The target was a bacterial sensory rhodopsin transducer, possibly a single domain of it: MAGKKNWYFADGYLPEKVDNGLMEAHEALMFFNPSGLAVQVELSVFFSDRAPFKGIIIDVPAERVISIRLDNPADLGGALIPPLTQYALQVSASAPIVCQFGRVDTTQQALAYYVGVGYCED

The starting design was an 88-residue minibinder: NKEKRKEFAEKVKKAAEEAAKTSDSPSVMITKFFRLLGEELDEEDGELFLEFVKKFNQKYQKEQGEDIETNEEILKIIEEALEELLNQ

The site consisted mostly of target loops, around Ala51 to Gly55 and Gly77 to Leu80, together with Ile57 on a strand and Pro73 in a short helix. The binder approached it with its second helix, bearing Ser27 to Phe34, and its third, bearing Phe49 to Gln61. All structures and outcomes here were computed, and none came from an experiment.

The opening round made the binder substitution Gly46Lys in the third helix, where the glycine had no lasting contact with the target. The modelled interaction got stronger, and Lys46 was carried forward. The lysine made no lasting contact either, so the interface does not explain the gain, though replacing a flexible glycine may have steadied the helix.

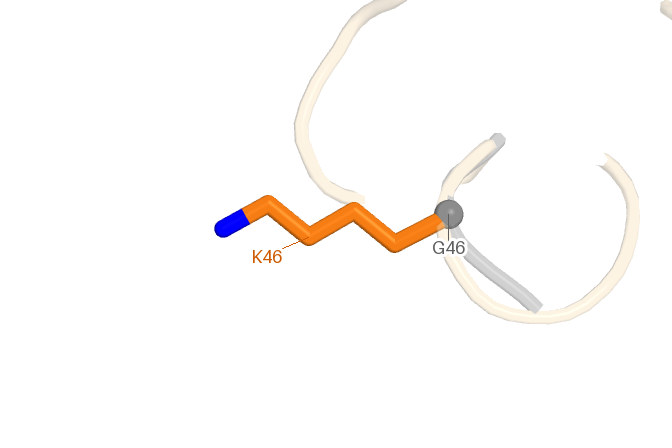
Binder substitution Gly46Lys, with the old side chain gray and the new one orange; target residues, blue in these close-ups, are too distant to appear. Each close-up shows one of several predicted models, with close polar atoms joined by dashes; a bond that most other predictions lack is treated as absent in the text.

Round two combined Arg35Tyr with Gln61Tyr. Arg35, in the second helix, had grazed target Ala74, while Gln61, in the third, lay against target Ala51 and hydrogen-bonded to its backbone. The modelled interaction became much weaker, and the binder could not be placed reliably. A bulky ring may have fitted poorly at either position, but the two were not tested separately.

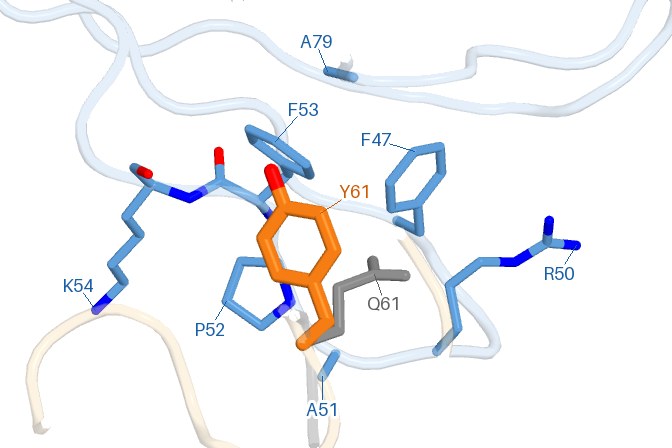
Gln61Tyr laid onto the earlier pose, near target Ala51, Pro52 and Phe53.

Next came Phe49Val, at a third-helix position whose ring rested on target Pro73. This greatly weakened the modelled interaction and left the binding position uncertain. Aromatic rings stack well against proline, and valine was probably too short to supply that surface.

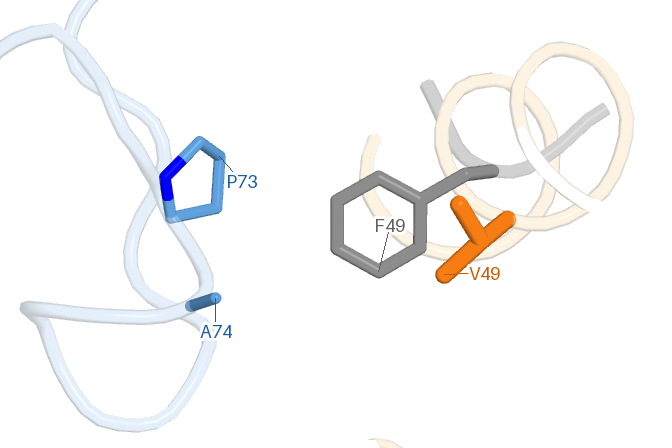
Phe49Val beside target Pro73 and Ala74.

Arg35Glu reversed the charge of the binder residue that brushed target Ala74. The modelled interaction was essentially unchanged, and the substitution was not kept. Glutamate brushed the same alanine, suggesting that charge mattered little at this edge.

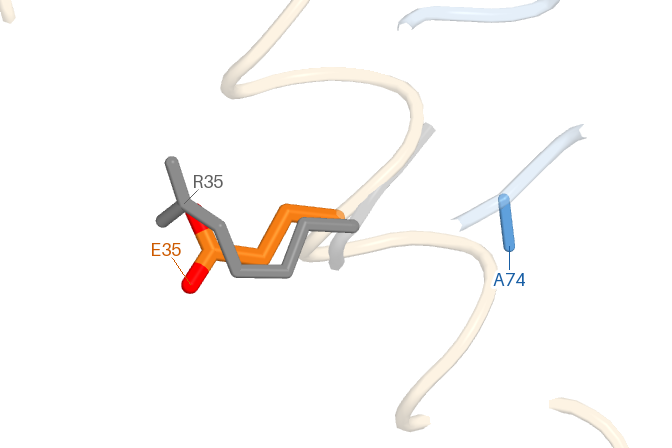
Arg35Glu beside target Ala74.

Round five paired Phe34Gln with Asn57Glu. Phe34 had covered target Gly77 and Gly78, while Asn57 hydrogen-bonded to the backbone of target Gly78 and Leu80 and touched target Phe53, Ala79 and Leu80. The result was a far weaker modelled interaction, in a different pose. Gln34 now hydrogen-bonded to target Arg50 and the Leu80 backbone, and Glu57 formed a salt bridge with that arginine but sat near the like charge of target Asp49. These new contacts apparently could not replace the original hold on the glycine loop.

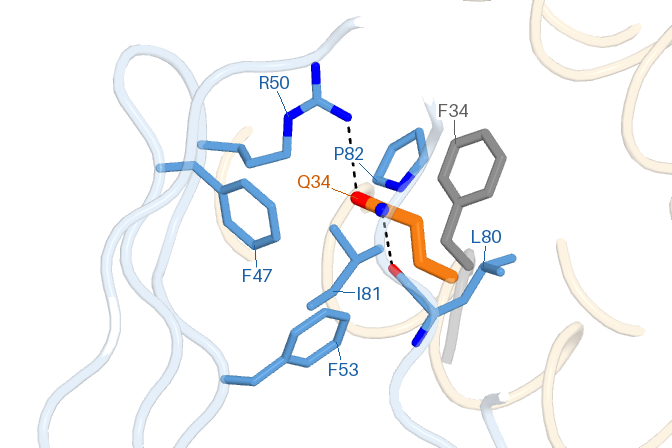
Phe34Gln, with the old binder laid onto the variant's pose, near target Arg50, Phe53, Leu80 and Pro82.

Phe34Pro and Phe49Val together replaced the binder's rings over the target's glycine pair and Pro73. Again the modelled interaction was much weaker, with no dependable placement. Proline tends to disrupt a helix, but Phe49Val had done as much damage alone, so the proline's share was unknown.

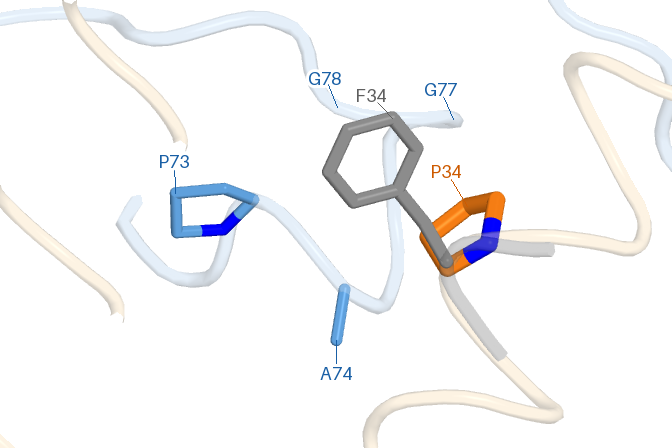
Phe34Pro laid onto the earlier pose, near target Pro73, Ala74, Gly77 and Gly78.

Round seven tried Phe34Leu alone, putting an aliphatic side chain where the ring met target Gly77 and Gly78. The modelled interaction weakened sharply, and no convincing complex emerged. Hydrophobicity was evidently not enough. Glycines leave their backbone exposed, and a flat ring probably covers it better than a branched side chain can.

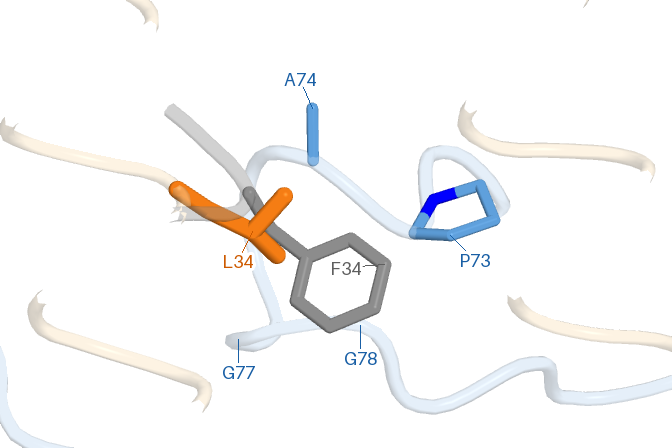
Phe34Leu near target Gly77 and Gly78.

Phe34Trp placed a larger ring over the same target glycines. The modelled interaction held about level, so phenylalanine stayed. Tryptophan kept both glycine contacts, reached target Ala74 and hydrogen-bonded to the Gly77 backbone, although binder Ser27 lost touch with target Gly55. This supported a preference for an aromatic face, with no evident reward for extra size.

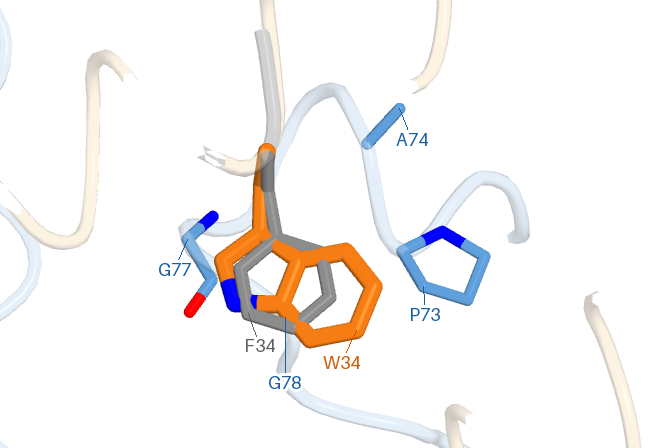
Phe34Trp near target Ala74, Gly77 and Gly78.

In round nine, Val53Ala shortened a third-helix side chain that touched target Pro73 and Leu80. The modelled interaction strengthened, and this became the best design so far. Alanine retained only the proline contact, but binder Leu50 now reached Pro73 too, and binder Gln61 met target Phe53. The smaller residue may have let the helix settle more closely, and alanine also favors helix formation more than valine does.

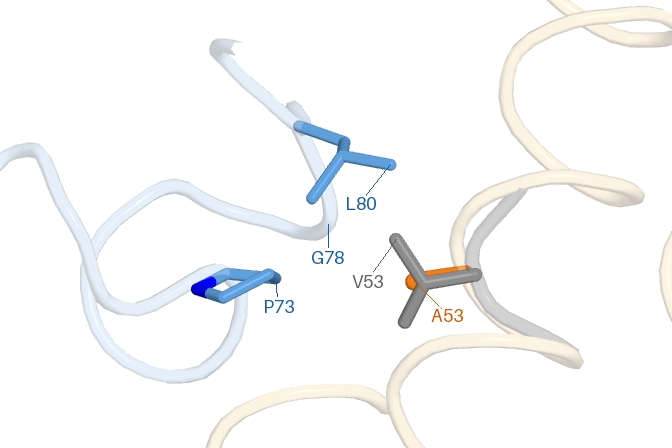
Val53Ala among target Pro73, Gly78 and Leu80.

Ile30Arg and Arg35Lys then altered two second-helix residues that only skimmed the target, at Gly77 and Ala74 respectively. With both in place the modelled interaction was stronger, and both were carried forward. Arg30 lay against target Phe53 and hydrogen-bonded to the backbone of target Lys54, Gly55 and Gly77, while Lys35 still only grazed Ala74. Binder Thr31 and Phe34 gained contacts with target Gly77 and Ala74 respectively. In exchange, binder Phe56 and Asn57 left target Phe53, and binder Tyr60 lost its backbone hydrogen bond. Arginine suits exposed carbonyl oxygens and could plausibly tie the two loops together, but neither substitution was tested alone.

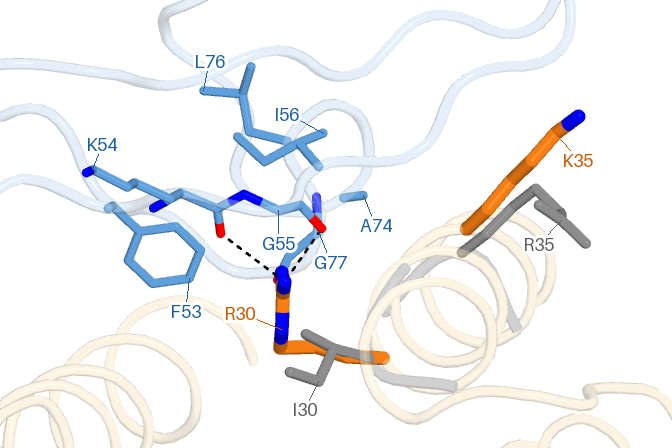
Ile30Arg and Arg35Lys, with target Phe53, Lys54, Gly55, Ala74 and Gly77.

Round eleven combined Lys54Ile and Gln61Glu in the binder's third helix. The lysine had leaned on target Leu80, and the glutamine by now only brushed target Phe47, Ala51 and Phe53. There was no appreciable change in the modelled interaction, and neither was retained. Ile54 still met Leu80, as binder Ala53 now did, but Glu61 made no lasting contact and binder Asn57 lost its hydrogen bond to Leu80. Small gains and losses may have cancelled.

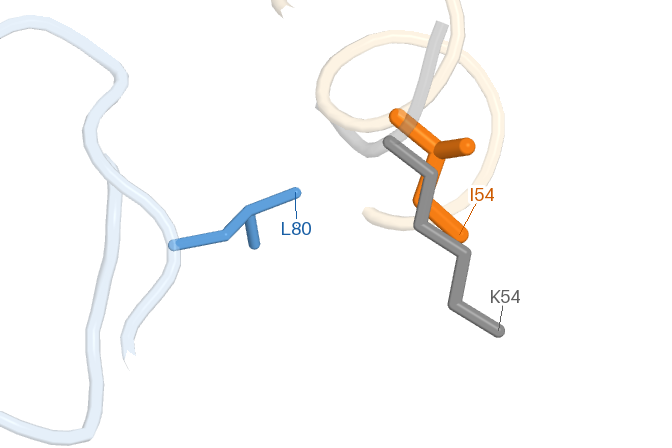
Lys54Ile beside target Leu80.

Phe34Met came with Gln61Asn, replacing the ring over target Ala74, Gly77 and Gly78 and shortening the lightly engaged glutamine. A large drop in the modelled interaction followed. Methionine reached the glycines but not Ala74, Asn61 had no lasting contact, and binder Arg30 and Thr31 both lost their hold on target Gly77. Losing the ring was the likelier cause, given the earlier leucine result, though it was not isolated here.

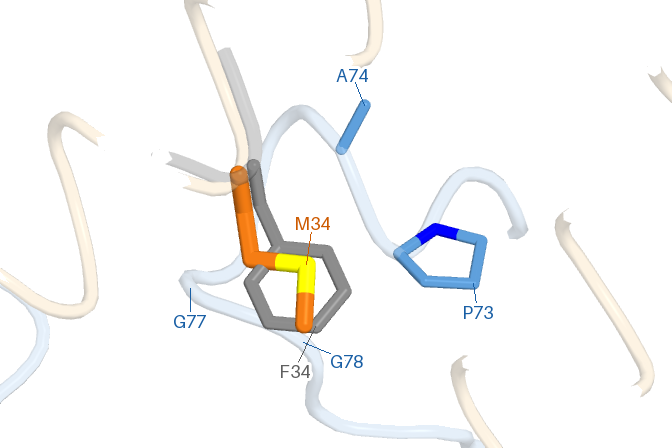
Phe34Met near target Ala74, Gly77 and Gly78.

Round thirteen joined Ser27Tyr to Asn57Glu. The serine had sat against target Gly55 and Ile57, and the asparagine was hydrogen-bonded to the backbone of target Gly78 and Leu80. The modelled interaction came out far weaker. Tyr27 kept the serine's partners, while Glu57 exchanged the backbone bonds for a salt bridge with target Arg50 and contact with target Phe53. Unlike asparagine, a charged glutamate cannot donate a hydrogen bond, which may explain why both variants carrying it fared poorly, although each had a second substitution.

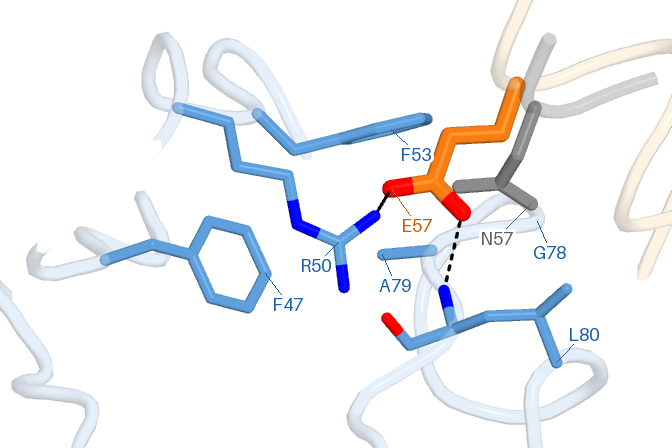
Asn57Glu near target Arg50, Phe53, Gly78 and Leu80.

Lys54Arg exchanged one long, positive binder side chain for another against target Leu80. The modelled interaction stayed much the same, and lysine remained. Arginine made the same contact, probably through the hydrocarbon stem that both residues share.

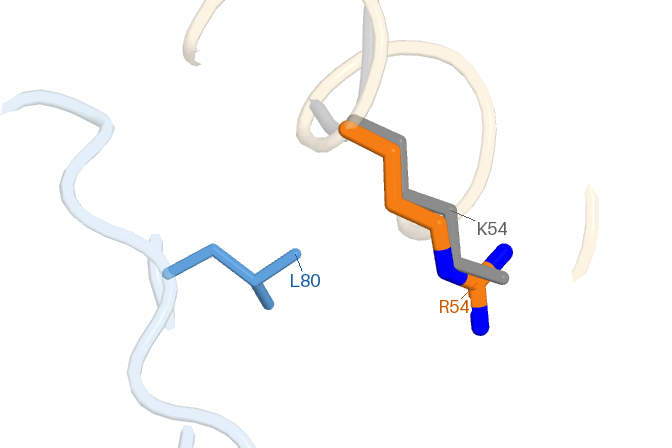
Lys54Arg beside target Leu80.

Ala53Gly removed the binder's methyl group from against target Pro73. This time the modelled interaction was plainly weaker. Glycine lost the proline and only skimmed target Leu80, while binder Asn57 lost its contact with target Ala79 and its hydrogen bond to Leu80. Alanine seemed to strike the balance, filling a small space without valine's bulk or glycine's flexibility.

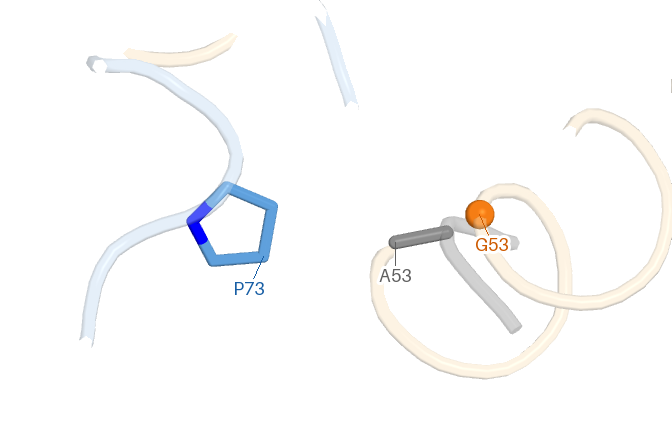
Ala53Gly beside target Pro73.

Round sixteen coupled Phe34Leu, over target Ala74 and the glycine pair, with Lys54Glu, against target Leu80. The modelled interaction fell steeply, and the binder had no reliable position. Leucine alone had done this to an earlier design, so little could be learned about the glutamate.

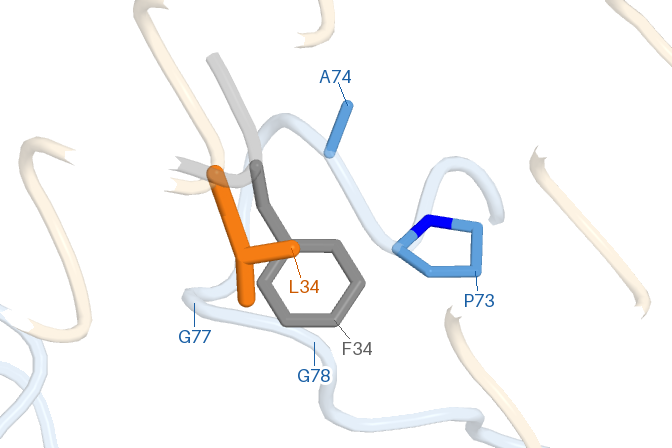
Phe34Leu near target Pro73, Ala74, Gly77 and Gly78.

Glu69Phe changed a binder loop residue that had no lasting contact with the target. It made no real difference to the modelled interaction and was not adopted. The phenylalanine found no partner either, presumably because it lay too far from the site.

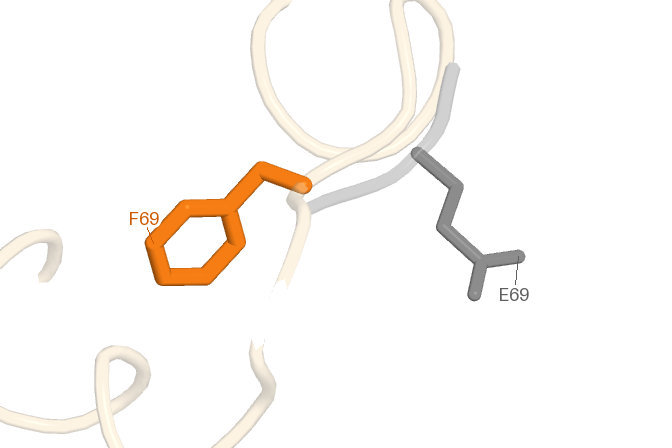
Glu69Phe, with the old binder laid onto the variant's pose and no target residue near enough to draw.

Phe34Arg put a long, charged side chain where the ring covered target Ala74, Gly77 and Gly78. The modelled interaction was far weaker, with no trustworthy arrangement of the complex. Arginine has a flat tip, but its charge and flexibility probably made it a poor stand-in for an aromatic ring.

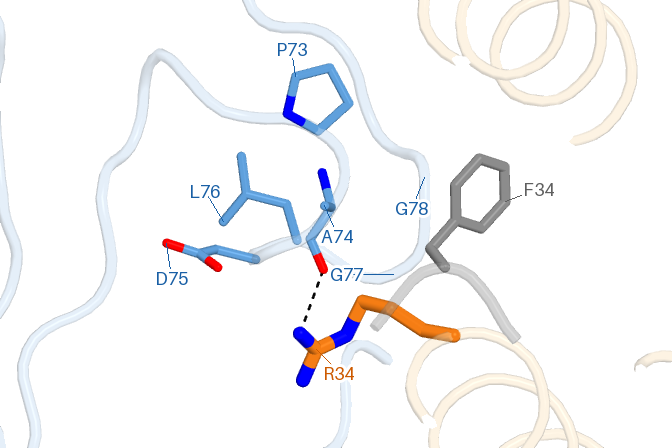
Phe34Arg near target Ala74, Asp75, Gly77 and Gly78.

Round nineteen combined Phe34Asn, over the target glycines, with Phe49Trp, where the binder's ring touched target Pro73 and Ala74. The pair weakened the modelled interaction greatly and left the placement unresolved. Losing the ring at position 34 could have been enough, so tolerance for tryptophan at 49 remained an open question.

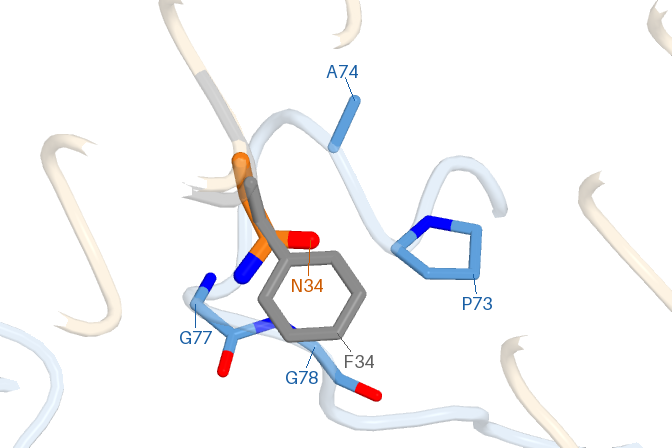
Phe34Asn laid onto the earlier pose, near target Ala74, Gly77 and Gly78.

The best design overall came from round ten and carried Ile30Arg, Arg35Lys, Gly46Lys and Val53Ala. Its interface was predicted with confidence, and its modelled interaction was far stronger than that of the starting design.

Its sequence was: NKEKRKEFAEKVKKAAEEAAKTSDSPSVMRTKFFKLLGEELDEEDKELFLEFAKKFNQKYQKEQGEDIETNEEILKIIEEALEELLNQ

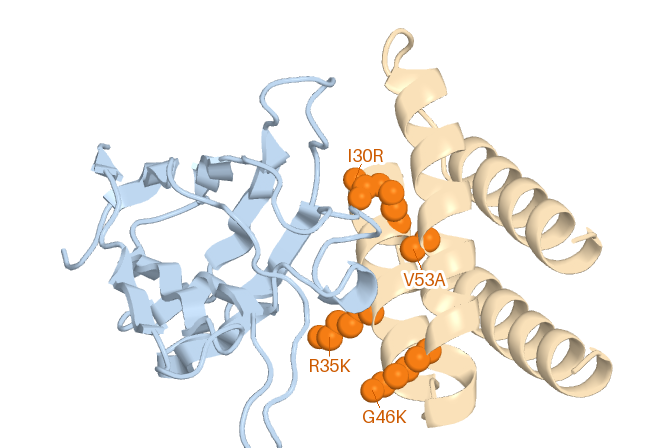
The final complex, with the target pale blue, the binder pale orange and the side chains that differ from the start as orange spheres.

For this target, the predictions favor aromatic cover and hydrogen bonds to exposed backbone. Binder position 34 needs an aromatic ring over target Gly77 and Gly78, with phenylalanine and tryptophan about equal. Phe49 is favored against target Pro73, with a small alanine at binder position 53 beside it. Arg30 and Asn57 supply hydrogen bonds to the target's loops and are worth preserving, though the evidence for each came from paired substitutions. Binder Ser27, Val28 and Thr31 hold target Ile57, while binder Tyr60 and Gln64 meet target Phe53 and the Pro52 backbone, but none of these was varied alone.

Binder positions 35, 54 and 69 appear more tolerant, and lysine is preferred to glycine at 46 despite making no lasting contact. The predictions argue against a non-aromatic residue at 34, valine at 49, glycine at 53 and, less certainly, trading the backbone hydrogen bonds of Asn57 for a salt bridge with target Arg50.